# Fitting a minibinder to a DUF1330 domain-containing protein

How do you grip a surface that is only partly greasy? That was the problem posed by our target, a DUF1330 domain-containing protein from an unclassified Marinomonas. Its site joins a helical stretch, where leucine, valine and proline lie among polar residues, to strands bearing threonine, serine and aspartate. A binder has to cover the carbon while keeping the polar groups satisfied.

Here is the target: MEIPLPVFLLIEAVPDPEQTEALNRYLAKVPTVFQTYGAVTVASYDIASQLRSAKMNNSAQVQGEPVSRGIAVISFPDRESILALFNAPAYQALVPDRDLAFKQVAFYIGSEPL

And here is the starting 70-residue minibinder: SEDLEIFQEFLELIGEGASDEEKKEVIEKLAEVNPEIAFKLYEMLENGASAWEYFHFYMQVDREINRRRQ

All the structures and outcomes you will meet were computed, and none was measured at the bench.

The binder began with its fourth helix lying across the site. Its Trp52 and Phe55 met the nonpolar residues, Asp62 and Arg63 hydrogen-bonded to a target strand, and Gln8 reached over from the first helix to the target's Gln35. At each step, a script made substitutions in the best design so far, which I will call the parent sequence.

## Ala51→Gln/Tyr58→Ile/Arg63→Gln

The predicted outcome of Ala51→Gln/Tyr58→Ile/Arg63→Gln was a severely destabilized complex, so the parent sequence stayed. On the binder's fourth helix, Ala51 had rested against the target's Asn24, Tyr58 against its Pro31, and Arg63 against its Thr41 and Val42. The variant could not be placed reliably. Aromatic rings stack well on proline, so losing the tyrosine may have hurt, but the three changes cannot be separated.

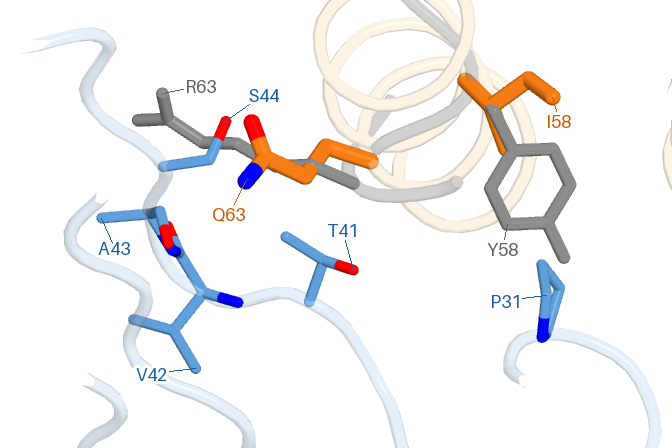
Arg63→Gln and Tyr58→Ile overlaid on the earlier pose near target Pro31 and Thr41 to Ser44, with old side chains gray, new ones orange and target residues blue. In every panel, a dashed line is a polar contact in that particular model; some don't hold up in repeat predictions, and the text doesn't count them.

## Ile14→Asn/Met59→Leu

One would expect Ile14→Asn/Met59→Leu to bind more tightly than the parent sequence, and both substitutions were carried forward. The binder's Leu59 covered the target's Thr41 and Ser44, as methionine had. On the first helix, Ile14 had only grazed the target's Asn24, and asparagine made no lasting contact. Perhaps the less flexible leucine paid less to settle against the strand, although either change could have been responsible.

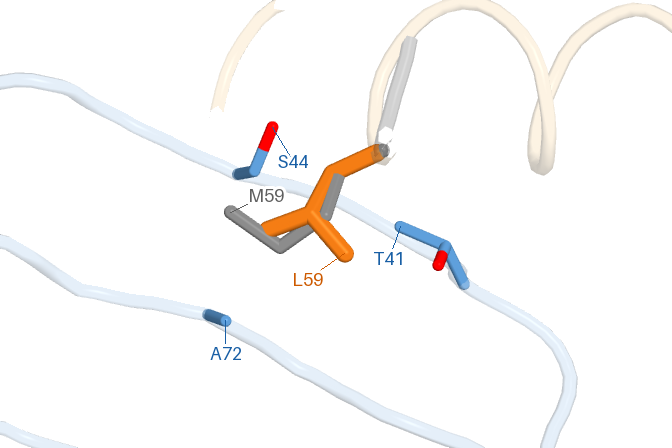
Met59→Leu beside target Thr41, Ser44 and Ala72.

## Gln8→Trp/His56→Leu

Our model suggested that Gln8→Trp/His56→Leu greatly hindered recognition of the target, and the pair was dropped. Tryptophan lay against the target's Thr32 and Gln35 but gave up glutamine's hydrogen bond. Leucine, like histidine before it, sat against the target's Asp46. Meanwhile the binder's Trp52 lost its hydrogen bond to that aspartate and its contact with the target's Leu23, so the damage may have come from unsettling this neighbor.

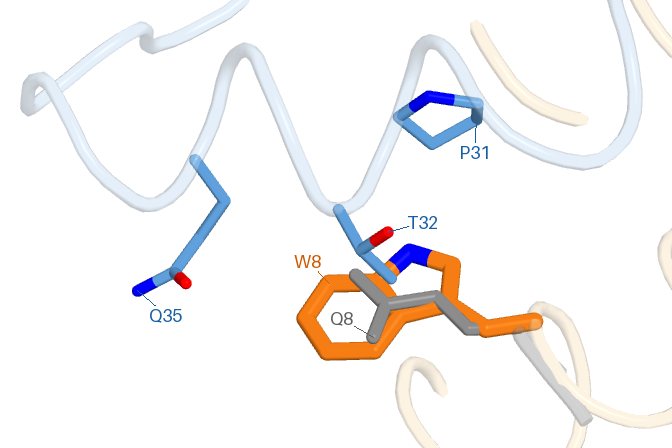
Gln8→Trp with target Pro31, Thr32 and Gln35.

## Ala51→Leu/Gln60→Phe

Ala51→Leu/Gln60→Phe, when placed in the parent sequence, left predicted binding about where it was, and was not kept. Leucine extended alanine's contact with the target's Asn24 to its Ala28, while binder position 60 just brushed the target's Ser44 either way. The binder's Trp52 gained contacts, but its Arg63 lost a hydrogen bond to the backbone of the target's Val42. Gains and losses may have canceled.

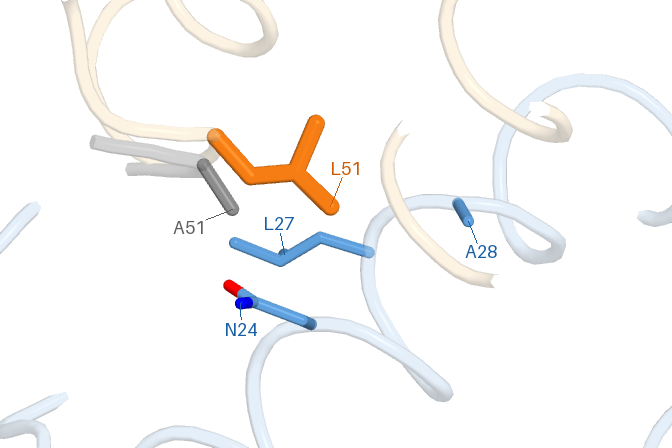
Ala51→Leu next to target Asn24, Leu27 and Ala28.

## Glu12→Asn/Arg63→Gln

Our model estimated that Glu12→Asn/Arg63→Gln diminished binding, so we stayed with the parent sequence. Glutamine preserved arginine's packing on the target's Thr41 and Val42, and even its backbone hydrogen bond. Binder position 12 remained at the fringe, near the target's Ala28. Each substitution removed a charge, but the contacts did not explain the loss.

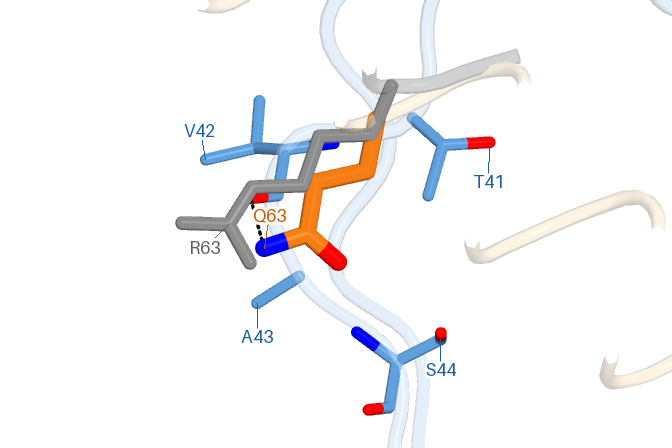
Arg63→Gln along target Thr41, Val42, Ala43 and Ser44.

## Gly15→Asn/Tyr58→Glu

For Gly15→Asn/Tyr58→Glu, the computed outcome was a far less stable complex, and neither change survived. The binder's Gly15 had skimmed the target's Asn24, Arg25 and Ala28, and Tyr58 had covered its Pro31. No trustworthy pose emerged. A carboxylate is a poor partner for proline's carbon ring, which made the glutamate a plausible culprit.

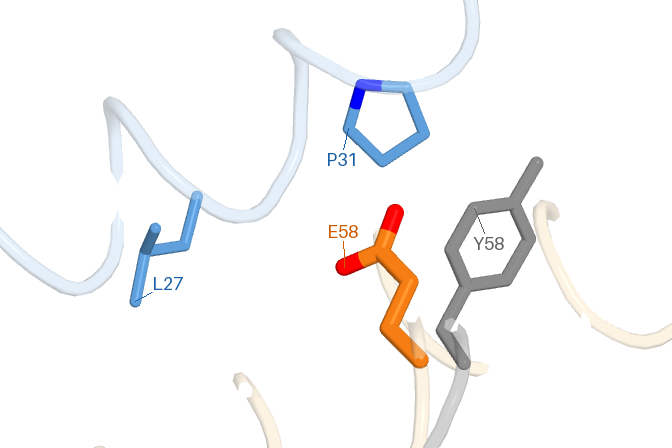
Tyr58→Glu superimposed on the earlier pose, near target Leu27 and Pro31.

## Glu12→Asp/Ala51→Leu/Tyr58→Met

One would expect Glu12→Asp/Ala51→Leu/Tyr58→Met to bind much more weakly, and the parent sequence was retained. Its placement was too uncertain to read contacts from. Leu51 had been tolerated in an earlier pairing and Glu12 was peripheral, so suspicion again fell on binder position 58. Methionine is nonpolar, but offers the target's Pro31 no flat face.

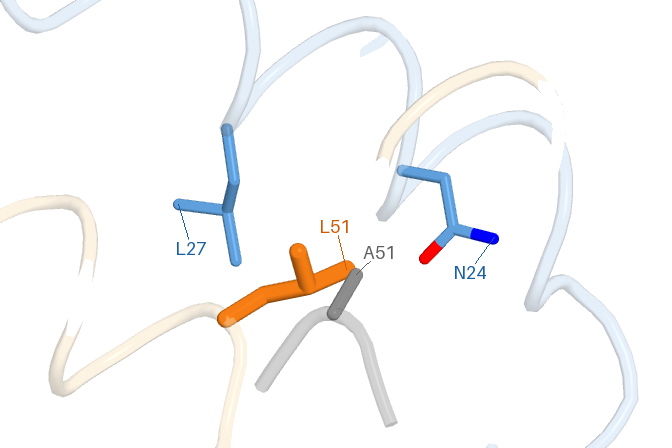
Ala51→Leu beside target Asn24 and Leu27.

## Tyr54→Phe/Asn66→His

Our model suggested that Tyr54→Phe/Asn66→His enhanced recognition of the target, and this became the parent sequence. Binder position 54 had no persistent contact with the target before or after. Near the end of the fourth helix, histidine took over asparagine's place against the target's Val40. Its ring may have covered the valine better, though an indirect effect of Phe54 was also possible.

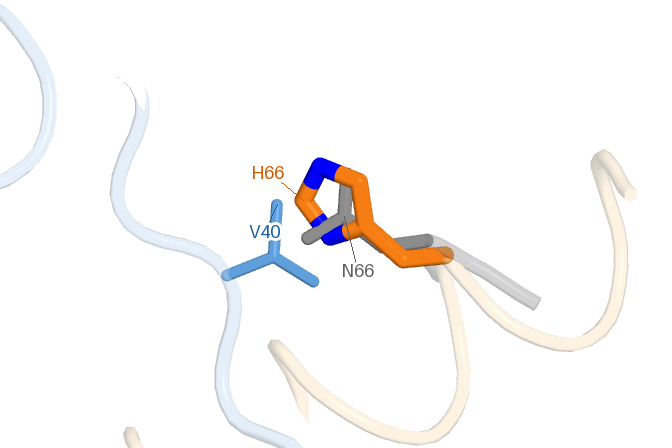
Asn66→His with target Val40.

## Ser1→Lys/Leu11→Met/Phe55→His

Placed in the parent sequence, Ser1→Lys/Leu11→Met/Phe55→His shifted predicted binding unfavorably and was set aside. The new lysine only glanced off the target's Gln35, and position 11 stayed marginal, near the target's Ala28. The clearer change was at binder position 55. Phenylalanine had spanned the target's Leu27, Val30 and Pro31, whereas histidine held only Leu27. A smaller, more polar ring probably suited this oily patch less well.

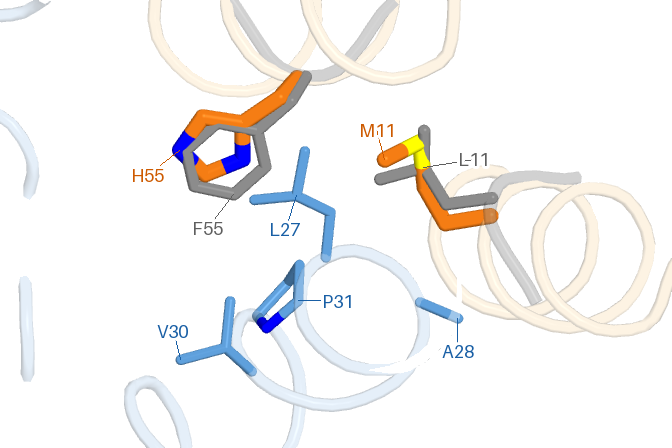
Phe55→His and Leu11→Met facing target Leu27, Ala28, Val30 and Pro31.

## Ala51→Leu/Tyr58→Phe/Leu59→Phe

Our model estimated that Ala51→Leu/Tyr58→Phe/Leu59→Phe sharply diminished binding, and the variant was discarded with no dependable pose. Notice that binder position 58 kept the kind of ring that had met the target's Pro31, losing only its hydroxyl. That hydroxyl may have mattered, or phenylalanine may have been too bulky where Leu59 had lain against the target's Ser44.

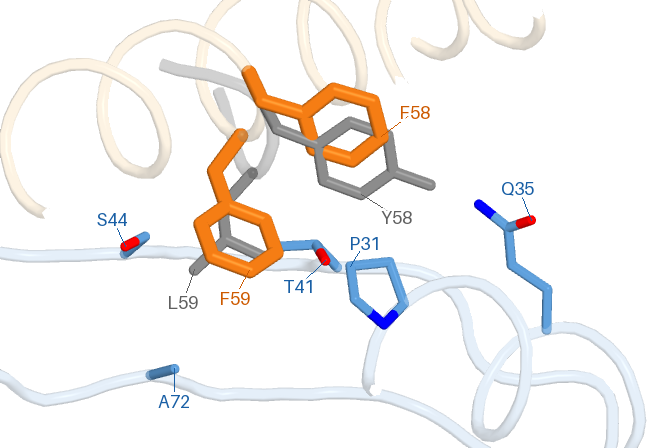
Leu59→Phe and Tyr58→Phe among target Pro31, Gln35, Thr41, Ser44 and Ala72.

## Gln8→Asp/Leu59→Phe

The modelled outcome of Gln8→Asp/Leu59→Phe was a heavily destabilized complex, leaving the parent sequence in place. Again the binder found no convincing position. Aspartate is shorter than the glutamine that had hydrogen-bonded to the target's Gln35, and may have fallen short. Phe59, however, had now appeared in two large losses, which strengthened the case for crowding near the target's Ser44.

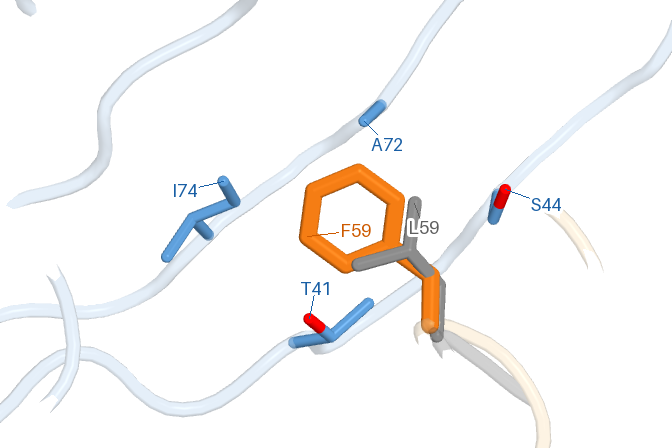
Leu59→Phe near target Thr41, Ser44, Ala72 and Ile74.

## Gly15→Asp/Ala51→Glu

One would expect Gly15→Asp/Ala51→Glu to bind about as tightly as the parent sequence, which was therefore kept. Where glycine had hardly touched, aspartate pressed against the target's Asn24, Arg25 and Ala28 and hydrogen-bonded to the Arg25 backbone. Glutamate kept alanine's contact with Asn24. Why did the extra contacts buy nothing? Possibly the cost of stripping water from the carboxylates offset them.

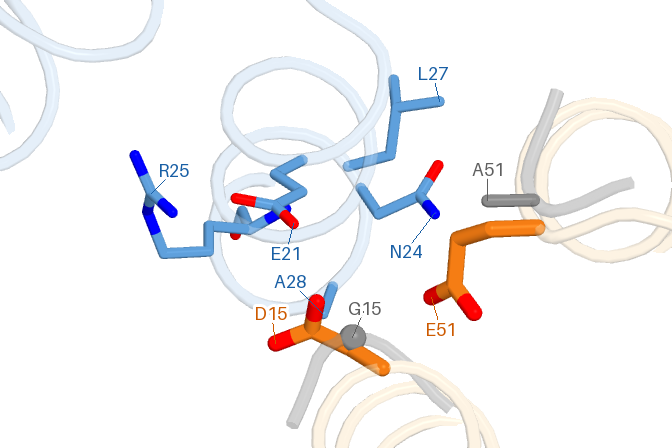
Gly15→Asp and Ala51→Glu by target Glu21, Asn24, Arg25, Leu27 and Ala28.

## Leu11→Tyr/Leu59→Ser

Our model suggested that Leu11→Tyr/Leu59→Ser badly hindered recognition, and the pair went no further. The binder's Leu11 had lightly touched the target's Ala28 and Pro31, and Leu59 had sat on its Ser44. Without a credible new pose we could only infer that tyrosine crowded the target helix, that serine left a gap over the strand, or both.

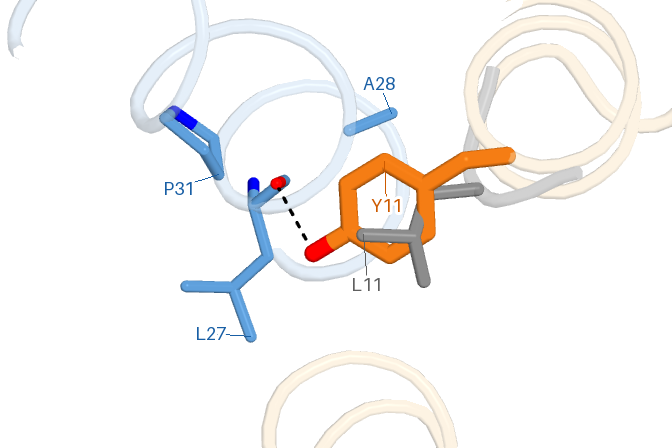
Leu11→Tyr alongside target Leu27, Ala28 and Pro31.

## Glu16→Lys/Phe55→Tyr

Glu16→Lys/Phe55→Tyr, introduced into the parent sequence, moved predicted binding in the unfavorable direction and was not adopted. The binder's Glu16 had faintly contacted the target's Lys29, and lysine lost that contact while bringing a like charge. Tyrosine still met the target's Leu27 and Pro31 but, as with histidine, Val30 dropped away. This patch seemed to prefer a ring without polar atoms, although the charge reversal may have contributed.

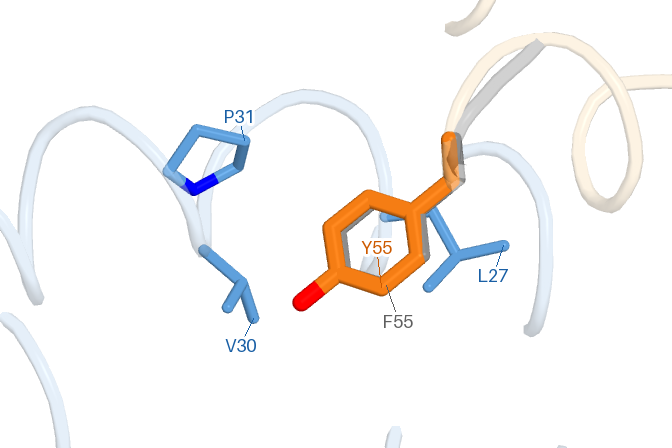
Phe55→Tyr against target Leu27, Val30 and Pro31.

## Gly15→Met/Ala51→Leu/Leu59→Val

Our model estimated that Gly15→Met/Ala51→Leu/Leu59→Val greatly diminished binding, so the parent sequence stood. The variant's pose was unresolved. Binder positions 15 and 51 had both bordered the target's Asn24, and enlarging them with nonpolar groups may have overfilled that area. Valine, which is shorter than leucine and less comfortable in a helix, may also have failed to reach the target's Ser44.

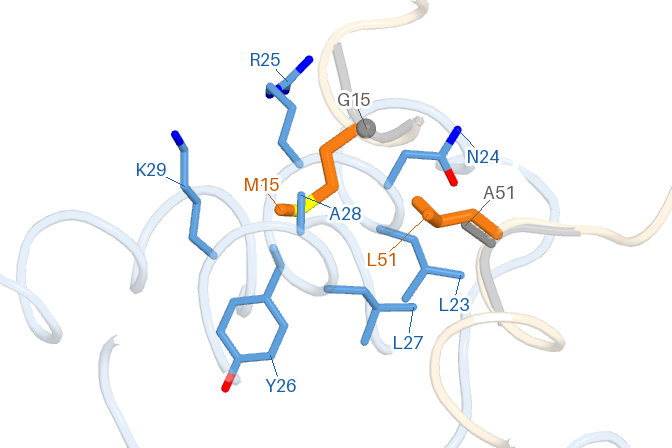
Gly15→Met and Ala51→Leu laid onto the earlier pose, beside target Leu23 through Lys29.

## Gln8→Phe/Ala51→Gly

The predicted outcome of Gln8→Phe/Ala51→Gly was a less stable complex, and the pair was rejected. Phenylalanine spread across the target's Pro31, Thr32 and Gln35 but, like tryptophan, forfeited the hydrogen bond to Gln35. Glycine reduced alanine's packing on the target's Asn24 to a light touch there and at Leu27. Either loss could have outweighed the added aromatic surface.

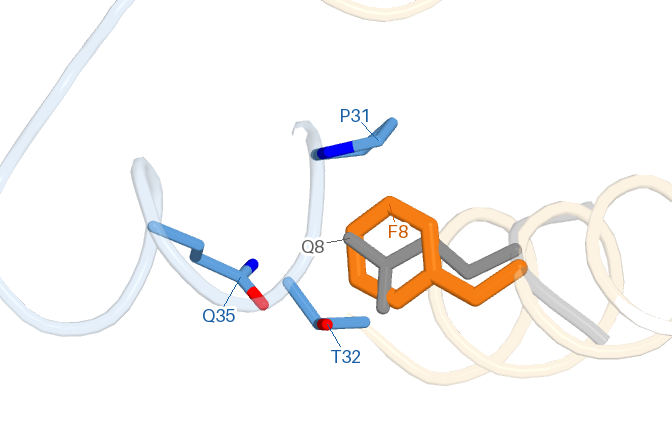
Gln8→Phe by target Pro31, Thr32 and Gln35.

## Gln8→Pro/Ala51→Gly/His56→Met

One would expect Gln8→Pro/Ala51→Gly/His56→Met to bind more tightly, and all three substitutions entered the parent sequence. Proline nestled against the target's Pro31 and Thr32. Gln8's hydrogen bond was gone, but the target's Gln35 now bonded to the binder's Leu4 backbone and to Tyr58, perhaps because compact proline left room. Methionine kept histidine's contact with the target's Asp46 and added Tyr45. Gly51 made the same light contacts as in the previous step, so the difference between those variants lay at position 8, position 56 or both.

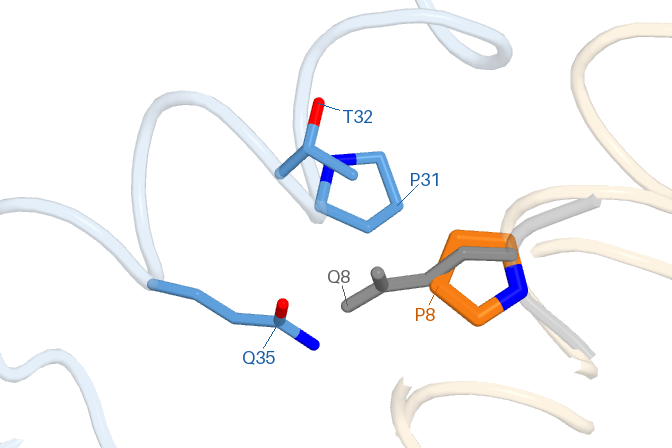
Gln8→Pro by target Pro31, Thr32 and Gln35.

## Leu30→Ile/Asn34→Ser

Our model suggested that Leu30→Ile/Asn34→Ser strongly hindered recognition, and it was not taken up. Neither binder position, one in the second helix and one in a loop, touched the target steadily before or after. Yet the hydrogen bonds from the binder's Leu4 to the target's Gln35 and from Trp52 to the target's Asp46 both vanished. A disturbance of the binder's own fold might have spread to the interface.

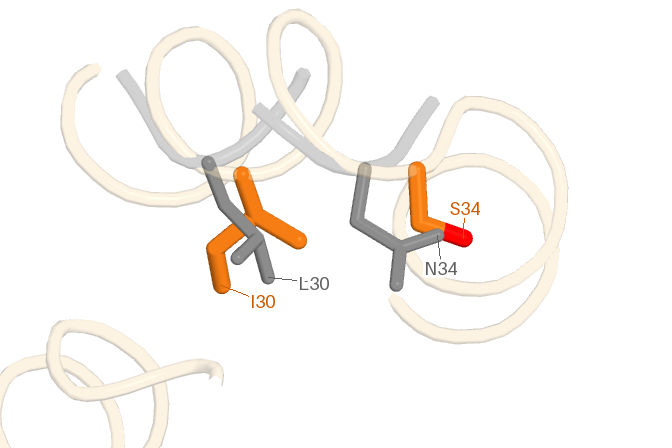
Leu30→Ile and Asn34→Ser, with no target residue near enough to draw.

## What this target wants

The best design overall combined Ile14→Asn/Met59→Leu, Tyr54→Phe/Asn66→His and Gln8→Pro/Ala51→Gly/His56→Met. It had a confidently modelled interface and was predicted to bind far better than the start.

Here is its sequence: SEDLEIFPEFLELNGEGASDEEKKEVIEKLAEVNPEIAFKLYEMLENGASGWEFFMFYLQVDREIHRRRQ

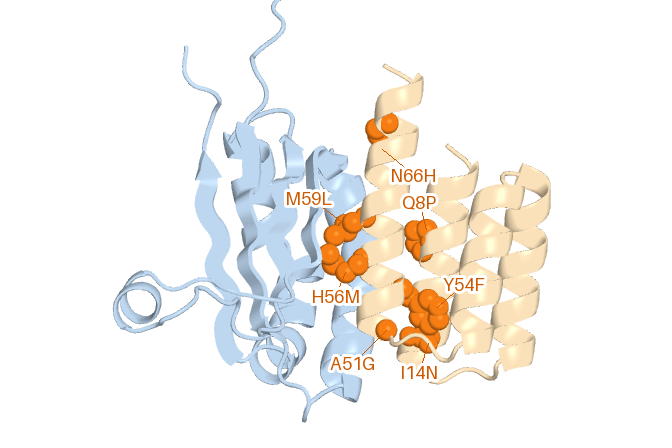
The whole final complex, with the target pale blue, the binder pale orange and side chains that differ from the start as orange spheres.

The predictions favored aromatic rings on the binder's fourth helix. Trp52 covered the target's Pro15, Leu23 and Gly70 and hydrogen-bonded to its Asp46. Phe55 spanned the target's Leu27, Val30 and Pro31, and Tyr58 met its Pro31 and Gln35. Along the target's strands, the favored arrangement put Met56 by Tyr45 and Asp46, medium-sized Leu59 on Thr41 and Ser44, Asp62 hydrogen-bonded to Thr41, Arg63 on Thr41 and Val42, and His66 on Val40. Trp52 and Asp62 were never varied, so their case rested on contacts alone. On the first helix, compact Pro8 was favored, with other groups satisfying the target's Gln35.

Substitutions always came in groups, so the warnings are inferences. The predictions argued against polar rings at binder position 55, replacing Tyr58, aromatic or small residues at 59, and large rings at 8. They offered no reward for extra bulk at 15 or 51, and they counseled care even with conservative changes away from the interface.